# Mutations in a minibinder against a Bacillota plasmid stabilisation system protein

The target was a plasmid stabilisation system protein from Bacillota.

Target sequence: MQLKLSKQAQKYLDSVDSNTRKKLYKALEQLSKLEGNIVKLKGTNNCYRYKIAHYRILFKWDKGDIMITVAEINTRTNIKY

Starting binder sequence: SRERRKRRLEDLLNDVFALQFLVSDILDYVGRRIIKRAGDPDEARRRVDRIQDAVRDIFNDIADEIEELIDELQ

This is the structural model for those sequences.
């Protein structure tokens, strides 16, 4: 599978520290193989969420297509102390 | 009942992400038209970007709160 990153996803990857960026690129590699914690969003045609630790990767993929479009990457900010 | 409450929250979280996709698609479509018709396209792009960022932040805050409630049930 090939990944196309949105402007937001690219900007987010540029904004995080190097350790976080490394984790996210590893997650994107897993996603490109359709592996990992992937949840299809009910009520949508082709929208999914990839869950990794405190991060969310929102993506679109049509079955049979070689292209996965990553729409958004973000992080959960209300982590317990 | 604990498992039922967790499932309700997970369904709500699904709905929030699904709505985020829909709103983002609408904002992309509308934003492109605004920028294309603008007298100052660079200024228009900055305004559209600010709106898209604000909407994304609101959805992320809501998702964060729902996930916290899910964690409290573990």
């Amino acid at each position: 599978m090939q990944l196309k990153l949105s402007k937001q996803a690219q900007k987010y990857l540029d904004s995080v520290d190097s350790n976080t960026r490394k984790k996210l690129y590893k997650a994107l590699e897993q996603l490109s193989k359709l592996e990992g914690n992937i949840v299809k969003l009910k009520g949508t045609n082709n929208c999914y969420r990839y869950k990794i630790a405190h991060y969310r990767i929102l993506f679109k993929w049509d079955k049979g297509d070689i292209m996965i479009t990553v729409a958004e990457i973000n992080t959960r900010t209300n982590i317990k102390y | 009942s604990r498992e039922r409450r967790k499932r309700r929250l997970e369904d709500l979280l699904n709905d929030v992400f699904a709505l985020q996709f829909l709103v983002s698609d609408i904002l992309d479509y509308v934003g492109r038209r605004i920028i294309k018709r603008a007298g100052d396209p660079d200024e228009a792009r900055r305004r559209v970007d600010r709106i898209q960022d604000a909407v994304r932040d609101i959805f992320n805050d809501i998702a964060d709160e729902i996930e916290e409630l899910i964690d409290e049930l573990q």

All structures and mutational effects described here were predicted by computation, not measured.

1. F21Y/D71E changed binder F21, which lay against target L41, C47, L58, F59, K60 and A71, and binder D71, which paired with target R76. Predicted affinity declined, and the starting design remained the current lead. E71 kept the salt bridge, but Y21 retained only target C47, K60 and A71, and binder D25 lost its salt bridge to target K60. The added hydroxyl may have suited this largely nonpolar patch poorly.

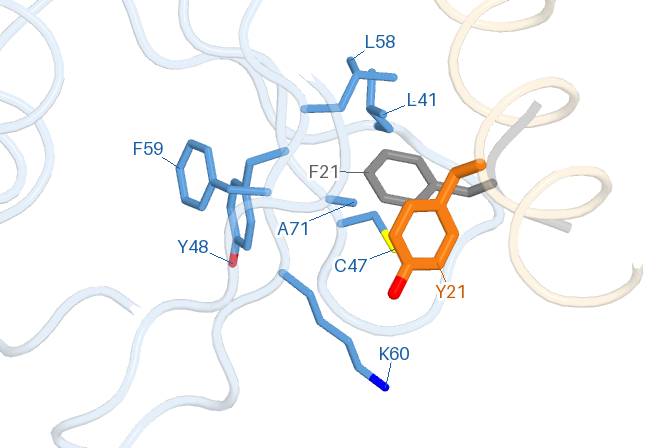
F21Y is shown with the old side chain in gray, the new one in orange, and target residues including L41, C47, L58 and K60 in blue. In every panel, a dashed line is a polar contact in that particular model; the text follows the consensus of the predictions, so the two can differ.

2. F17R/A18T/F21V altered three first-helix residues: F17, which rested on target L41, R49, R56 and L58, the peripheral A18, and F21. Against the current lead, the modelled hold was far looser. No reliable binding arrangement emerged. Arginine may have been repelled by the two target arginines, while valine probably left the F21 site underfilled.

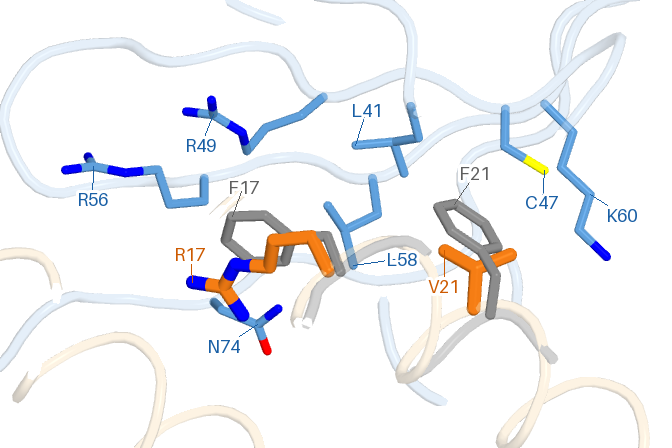
F21V and F17R are shown with target L41, C47, R49, R56 and L58.

3. D11Y/E67K/D71S removed three binder acids: D11 grazed target K42, while E67 and D71 formed salt bridges with target R56 and R76, respectively. In brief, the prediction was much worse. The mutant could not be placed with confidence. Removing negative charge and adding a lysine plausibly worked against this basic surface.

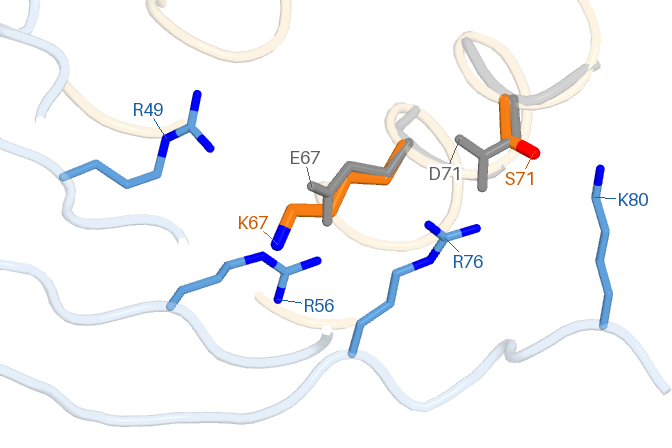
E67K and D71S are overlaid on the earlier design's pose, with target R49, R56, R76 and K80.

4. L13Y/N14Y/F17M replaced binder L13, marginally touching target R49; N14, which contacted target L41 and K42 and hydrogen-bonded to the latter's backbone; and F17. The mutant was predicted to be a much worse binder than the current lead. M17 kept the phenylalanine's partners and Y13 stayed peripheral, but Y14 lay on target V39 and L41 without the backbone bond. That loss may have contributed.

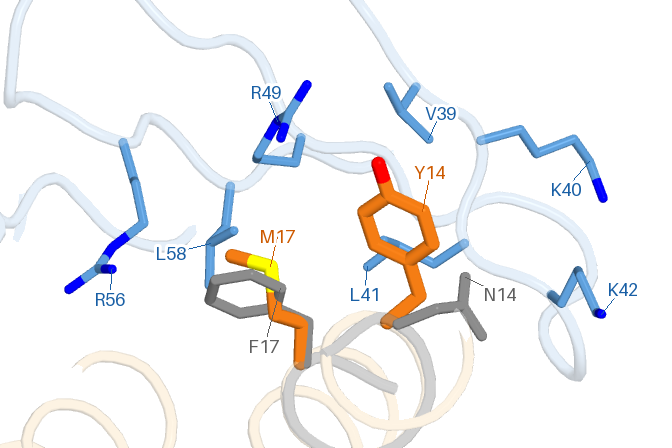
F17M and N14Y are shown with target V39, L41, K42, R49 and L58.

5. F17E/R56N changed binder F17 and, on the second helix, binder R56, which leaned on target Q8 and E72. The mutant was classed as roughly affinity-preserving in the prediction and was not adopted. E17 formed a salt bridge with target R49 while still touching L41 and L58, and binder N56 hydrogen-bonded to target N74. New polar contacts may have offset the loss of the ring.

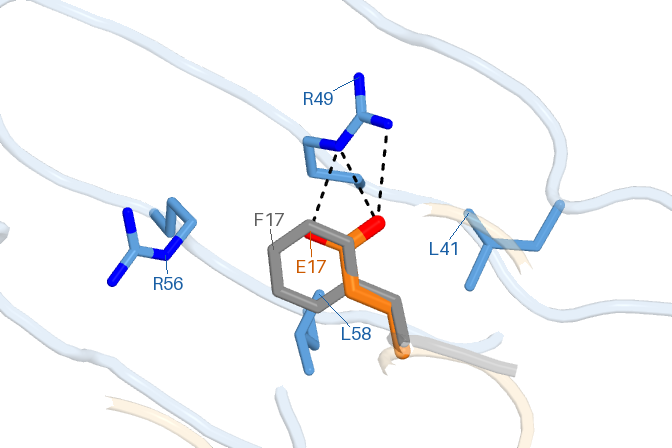
F17E is shown with target L41, R49, R56 and L58.

6. N14W/F17W/F21Q replaced the three binder residues that lay against target L41. It was likely a large setback. No dependable pose was obtained, so the new contacts were unknown. Two tryptophans may have crowded the interface, and glutamine would be a poor substitute for a nonpolar ring.

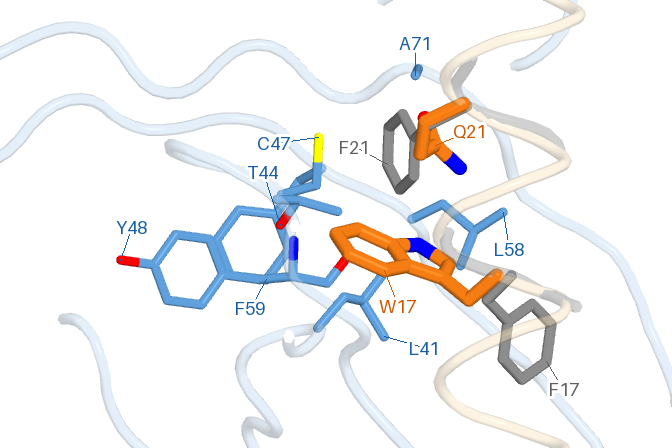
F21Q and F17W are overlaid on the earlier design's pose, with target L41, C47, L58 and F59.

7. Q20H/Y29S/D61G changed binder Q20, hydrogen-bonded to target E72, along with Y29 and D61, which had no stable partners. Predicted affinity improved, and the mutant became the current lead. H20 kept the hydrogen bond, while S29 and G61 made no lasting contact. Binder R56 gained a salt bridge to target E72, which may have helped, but no single mutation could be credited.

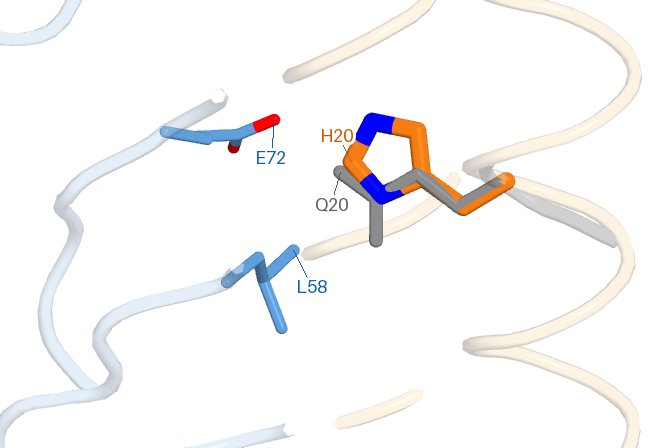
Q20H is shown with target L58 and E72.

8. F17Y/H20F/D49E altered binder F17, beside target R49 and R56; H20, bonded to target E72; and D49, paired with target K7. The computed hold was looser than that of the current lead. Y17 added a hydrogen bond to target R56 and E49 kept its salt bridge. F20 rested on target L58 and E72 but could not hydrogen-bond to the carboxylate, a possible source of the decline.

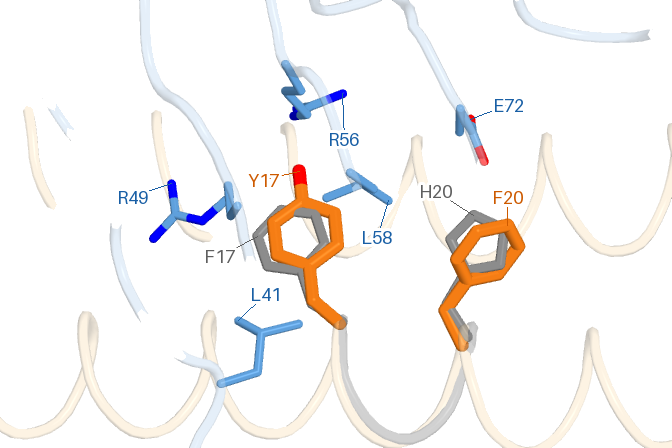
F17Y and H20F are shown with target R49, R56, L58 and E72.

9. F17L/D64N changed binder F17 and D64, a second-helix residue that formed a salt bridge with target R56 and contacted the target loop from R76 to N78. In short, the prediction was far better, and this mutant became the current lead. L17 kept the ring's partners. N64 hydrogen-bonded to target R56, N78 and the T75 backbone, while binder N60 shifted its hydrogen bonds to target R56 and the T75 backbone. Leucine may have fitted more easily, and asparagine, unlike aspartate, can donate side-chain hydrogen bonds to the loop.

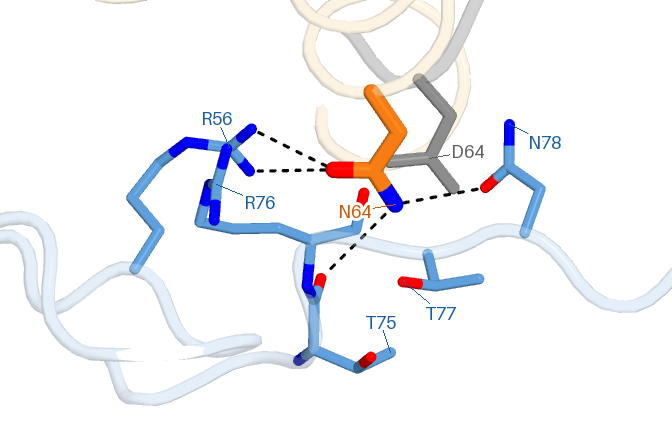
D64N is shown with target R56, T75, R76, T77 and N78.

10. R8E/V55A/E68D changed three binder residues with no persistent target contact in the current lead. The mutant was predicted to bind much more weakly. D68 only brushed target N78, and hydrogen bonds were lost between binder N60 and target T75 and between the binder G61 backbone and target N78. Binder E67 gained a salt bridge to target R49. An indirect effect on the helices was possible, but the contacts did not identify the cause.

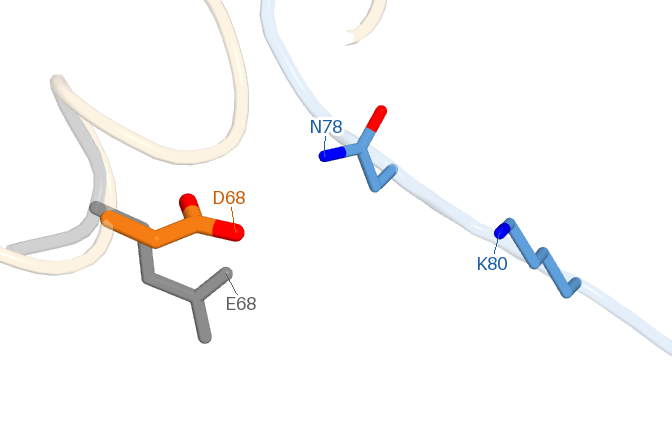
E68D is shown with target N78 and K80.

11. A38S/E68D/E72M altered A38 in the binder's loop and E68 and E72 in its second helix, none of which steadily engaged the target. The prediction classed the mutant as affinity-lowering. The new residues also stayed unengaged, and only the packing of binder H20 on target E72 was lost. The contacts explained little, although aspartate generally favors helices less than glutamate does.

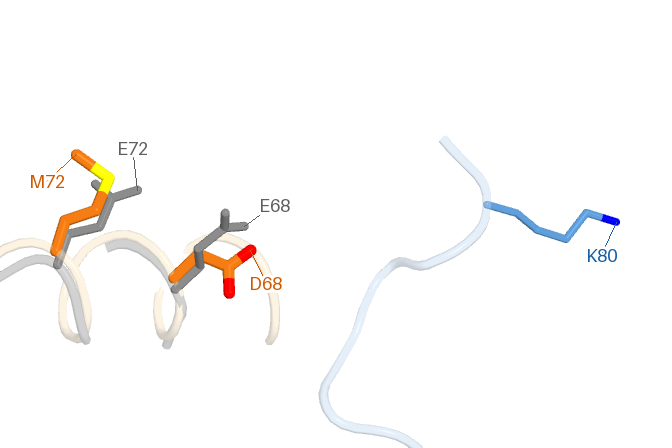
Binder mutations E68D and E72M are shown with target K80.

12. S24M/A38S/D49E changed binder S24, in glancing contact with target E72, the loop residue A38, and D49, the partner of target K7. It was likely an improvement and became the current lead. M24 remained marginal, S38 stayed unengaged and E49 kept the salt bridge. Binder N60 regained a hydrogen bond to target E72 and lost the one to the T75 backbone. These small shifts did not clearly explain the gain.

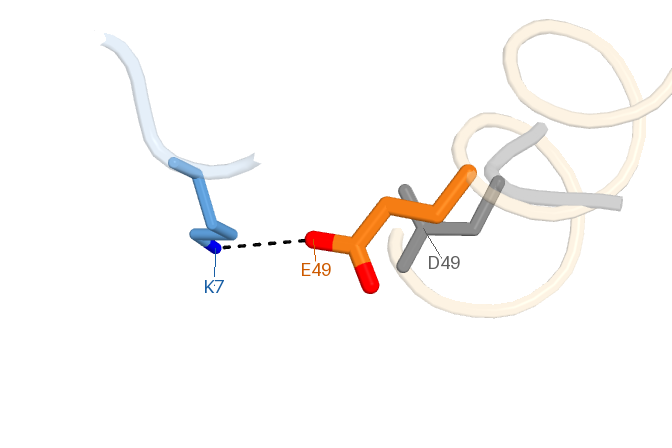
D49E is shown with target K7.

13. L17F/R37A/Q52E restored phenylalanine where binder L17 met target L41, R49, R56 and L58, and changed two residues without regular target contacts. Predicted affinity declined sharply. F17 touched the same residues, but binder N60 lost its bond to target E72. Together with mutant 9, this suggested a preference for leucine over phenylalanine, although neither comparison isolated the position.

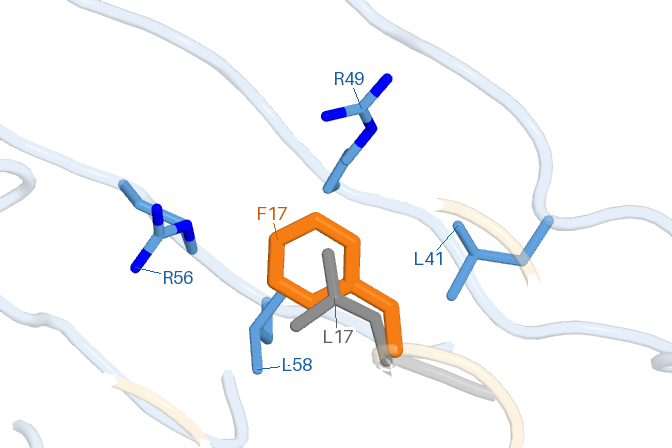
L17F is shown with target L41, R49, R56 and L58.

14. D25L/G61N/E67W replaced binder D25, paired with target K60; G61, whose backbone bonded to target N78; and E67, paired with target R56 and R76. Relative to the current lead, the expected hold was far looser. The mutant's position on the target was uncertain. Neither leucine nor tryptophan can form salt bridges, so weaker charge complementarity was a plausible cause.

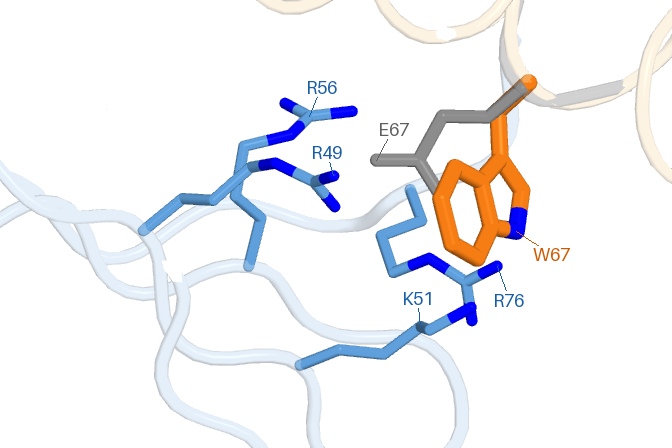
E67W is overlaid on the earlier design's pose, with target R49, K51, R56 and R76.

15. H20Q/G61D/N64D returned three binder positions to their starting residues. H20 had contacted target E72, G61 target N78, and N64 target R56 and T75 to N78. Put simply, the prediction was much worse. Q20 kept its hydrogen bond, but D61 lost the bond to target N78. D64 regained the salt bridge to target R56 while losing the T75 backbone bond, and binder E49 parted from target K7. Near this target loop, hydrogen-bond geometry appeared to matter more than added negative charge.

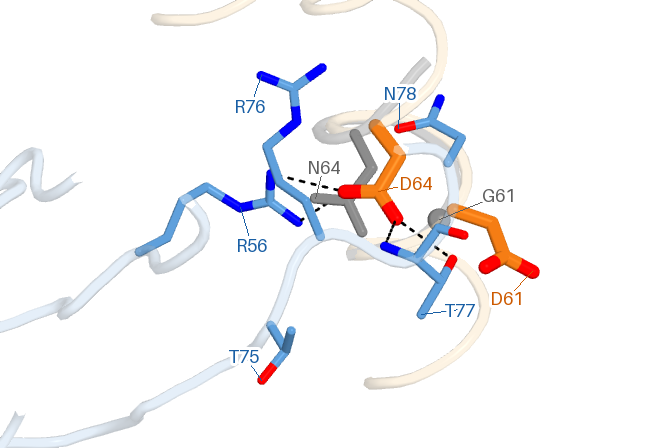
N64D and G61D are shown with target R56, T75, T77 and N78.

16. F21M/E68D changed binder F21, seated on target L41, C47, L58, F59 and K60, and the unengaged E68. The mutant was predicted to be a worse binder than the current lead. M21 reached target A71 but lost L41 and F59, and binder H20 and N60 both lost hydrogen bonds to target E72. A flexible chain may have covered the patch less well than a ring, although E68D, still without a partner, could also have contributed.

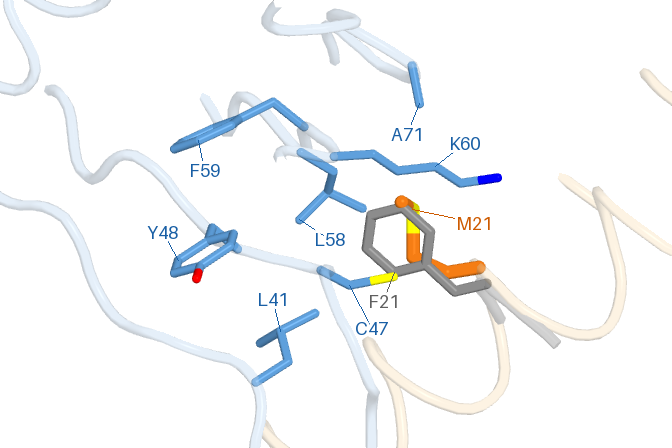
F21M is shown with target L41, C47, L58, F59 and A71.

17. D11N/L13D/F21Y altered binder D11, now in a salt bridge with target K42; L13, at the edge of target R49; and F21. The mutant was computed to be affinity-lowering. Y21 kept most of the ring's packing and hydrogen-bonded to the backbones of target Y48 and F59. However, N11 lost the salt bridge, D13 only skimmed target K51, and binder L17 lost contact with target L58. The new bonds apparently did not compensate.

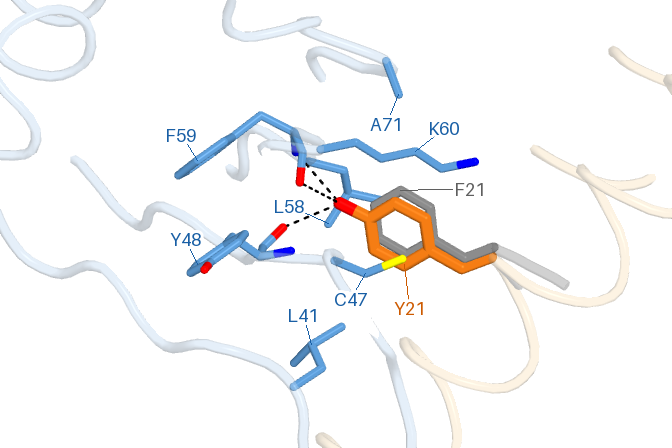
F21Y is shown with target L41, C47, Y48, L58 and F59.

18. G61H/E65S/E67Q changed binder G61 and E65, both hydrogen-bonded to target N78, and E67, which bridged target R56 and R76. It was likely a setback. H61 added contacts with target N78 and S65 kept its bond, but Q67 merely rested on target R76, and binder D71 also lost its salt bridge there. The missing charge pairs probably outweighed the added contacts.

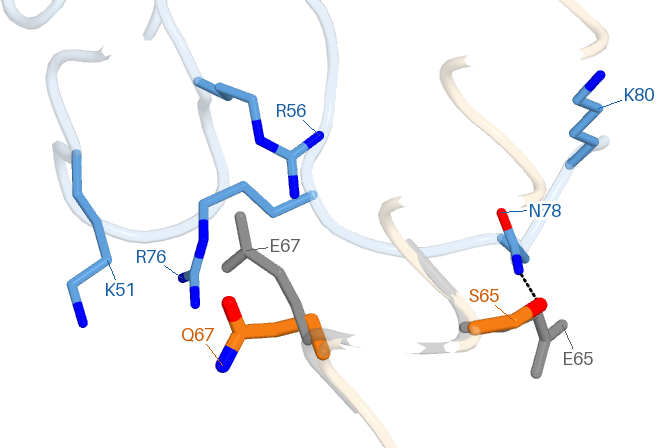
E67Q and E65S are shown with target R56, R76 and N78.

The best design overall was mutant 12, which carried F17L/Q20H/S24M/Y29S/A38S/D49E/D61G/D64N, accumulated from mutants 7, 9 and 12. Its interface was modelled with confidence, and it was predicted to bind far better than the starting design.

Final binder sequence: SRERRKRRLEDLLNDVLALHFLVMDILDSVGRRIIKRSGDPDEARRRVERIQDAVRDIFNGIANEIEELIDELQ

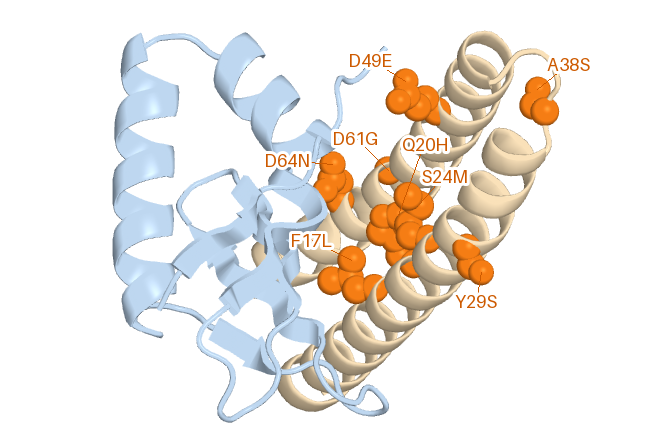
The whole final complex is shown with the target in pale blue, the binder in pale orange, and side chains that differ from the start as orange spheres.

For this target, the predictions favored a nonpolar core flanked by salt bridges and hydrogen bonds, although every positional preference was inferred from combined mutations. On the binder's first helix, they favored leucine at 17 and phenylalanine at 21 over the target patch around L41 and L58. Beside these, binder N14 bonded to the target K42 backbone and binder H20 to target E72. On the second helix, they favored glycine at 61 and a neutral amide at 64 against target T75 to N78, with binder R56 and N60 engaging target E72.

The favored design placed acids opposite basic residues: binder E10, D11, D25 and E49 met target R49, K42, K60 and K7, respectively, binder E67 met target R56 and R76, and binder D71 also met R76. The predictions argued against replacing binder F21, placing arginine or an aromatic ring at 17, giving up the hydrogen bonds at 14 and 20, or removing the charge at 67. They also disfavored aspartate at binder positions 61, 64 and 68, despite the target's positive charge nearby.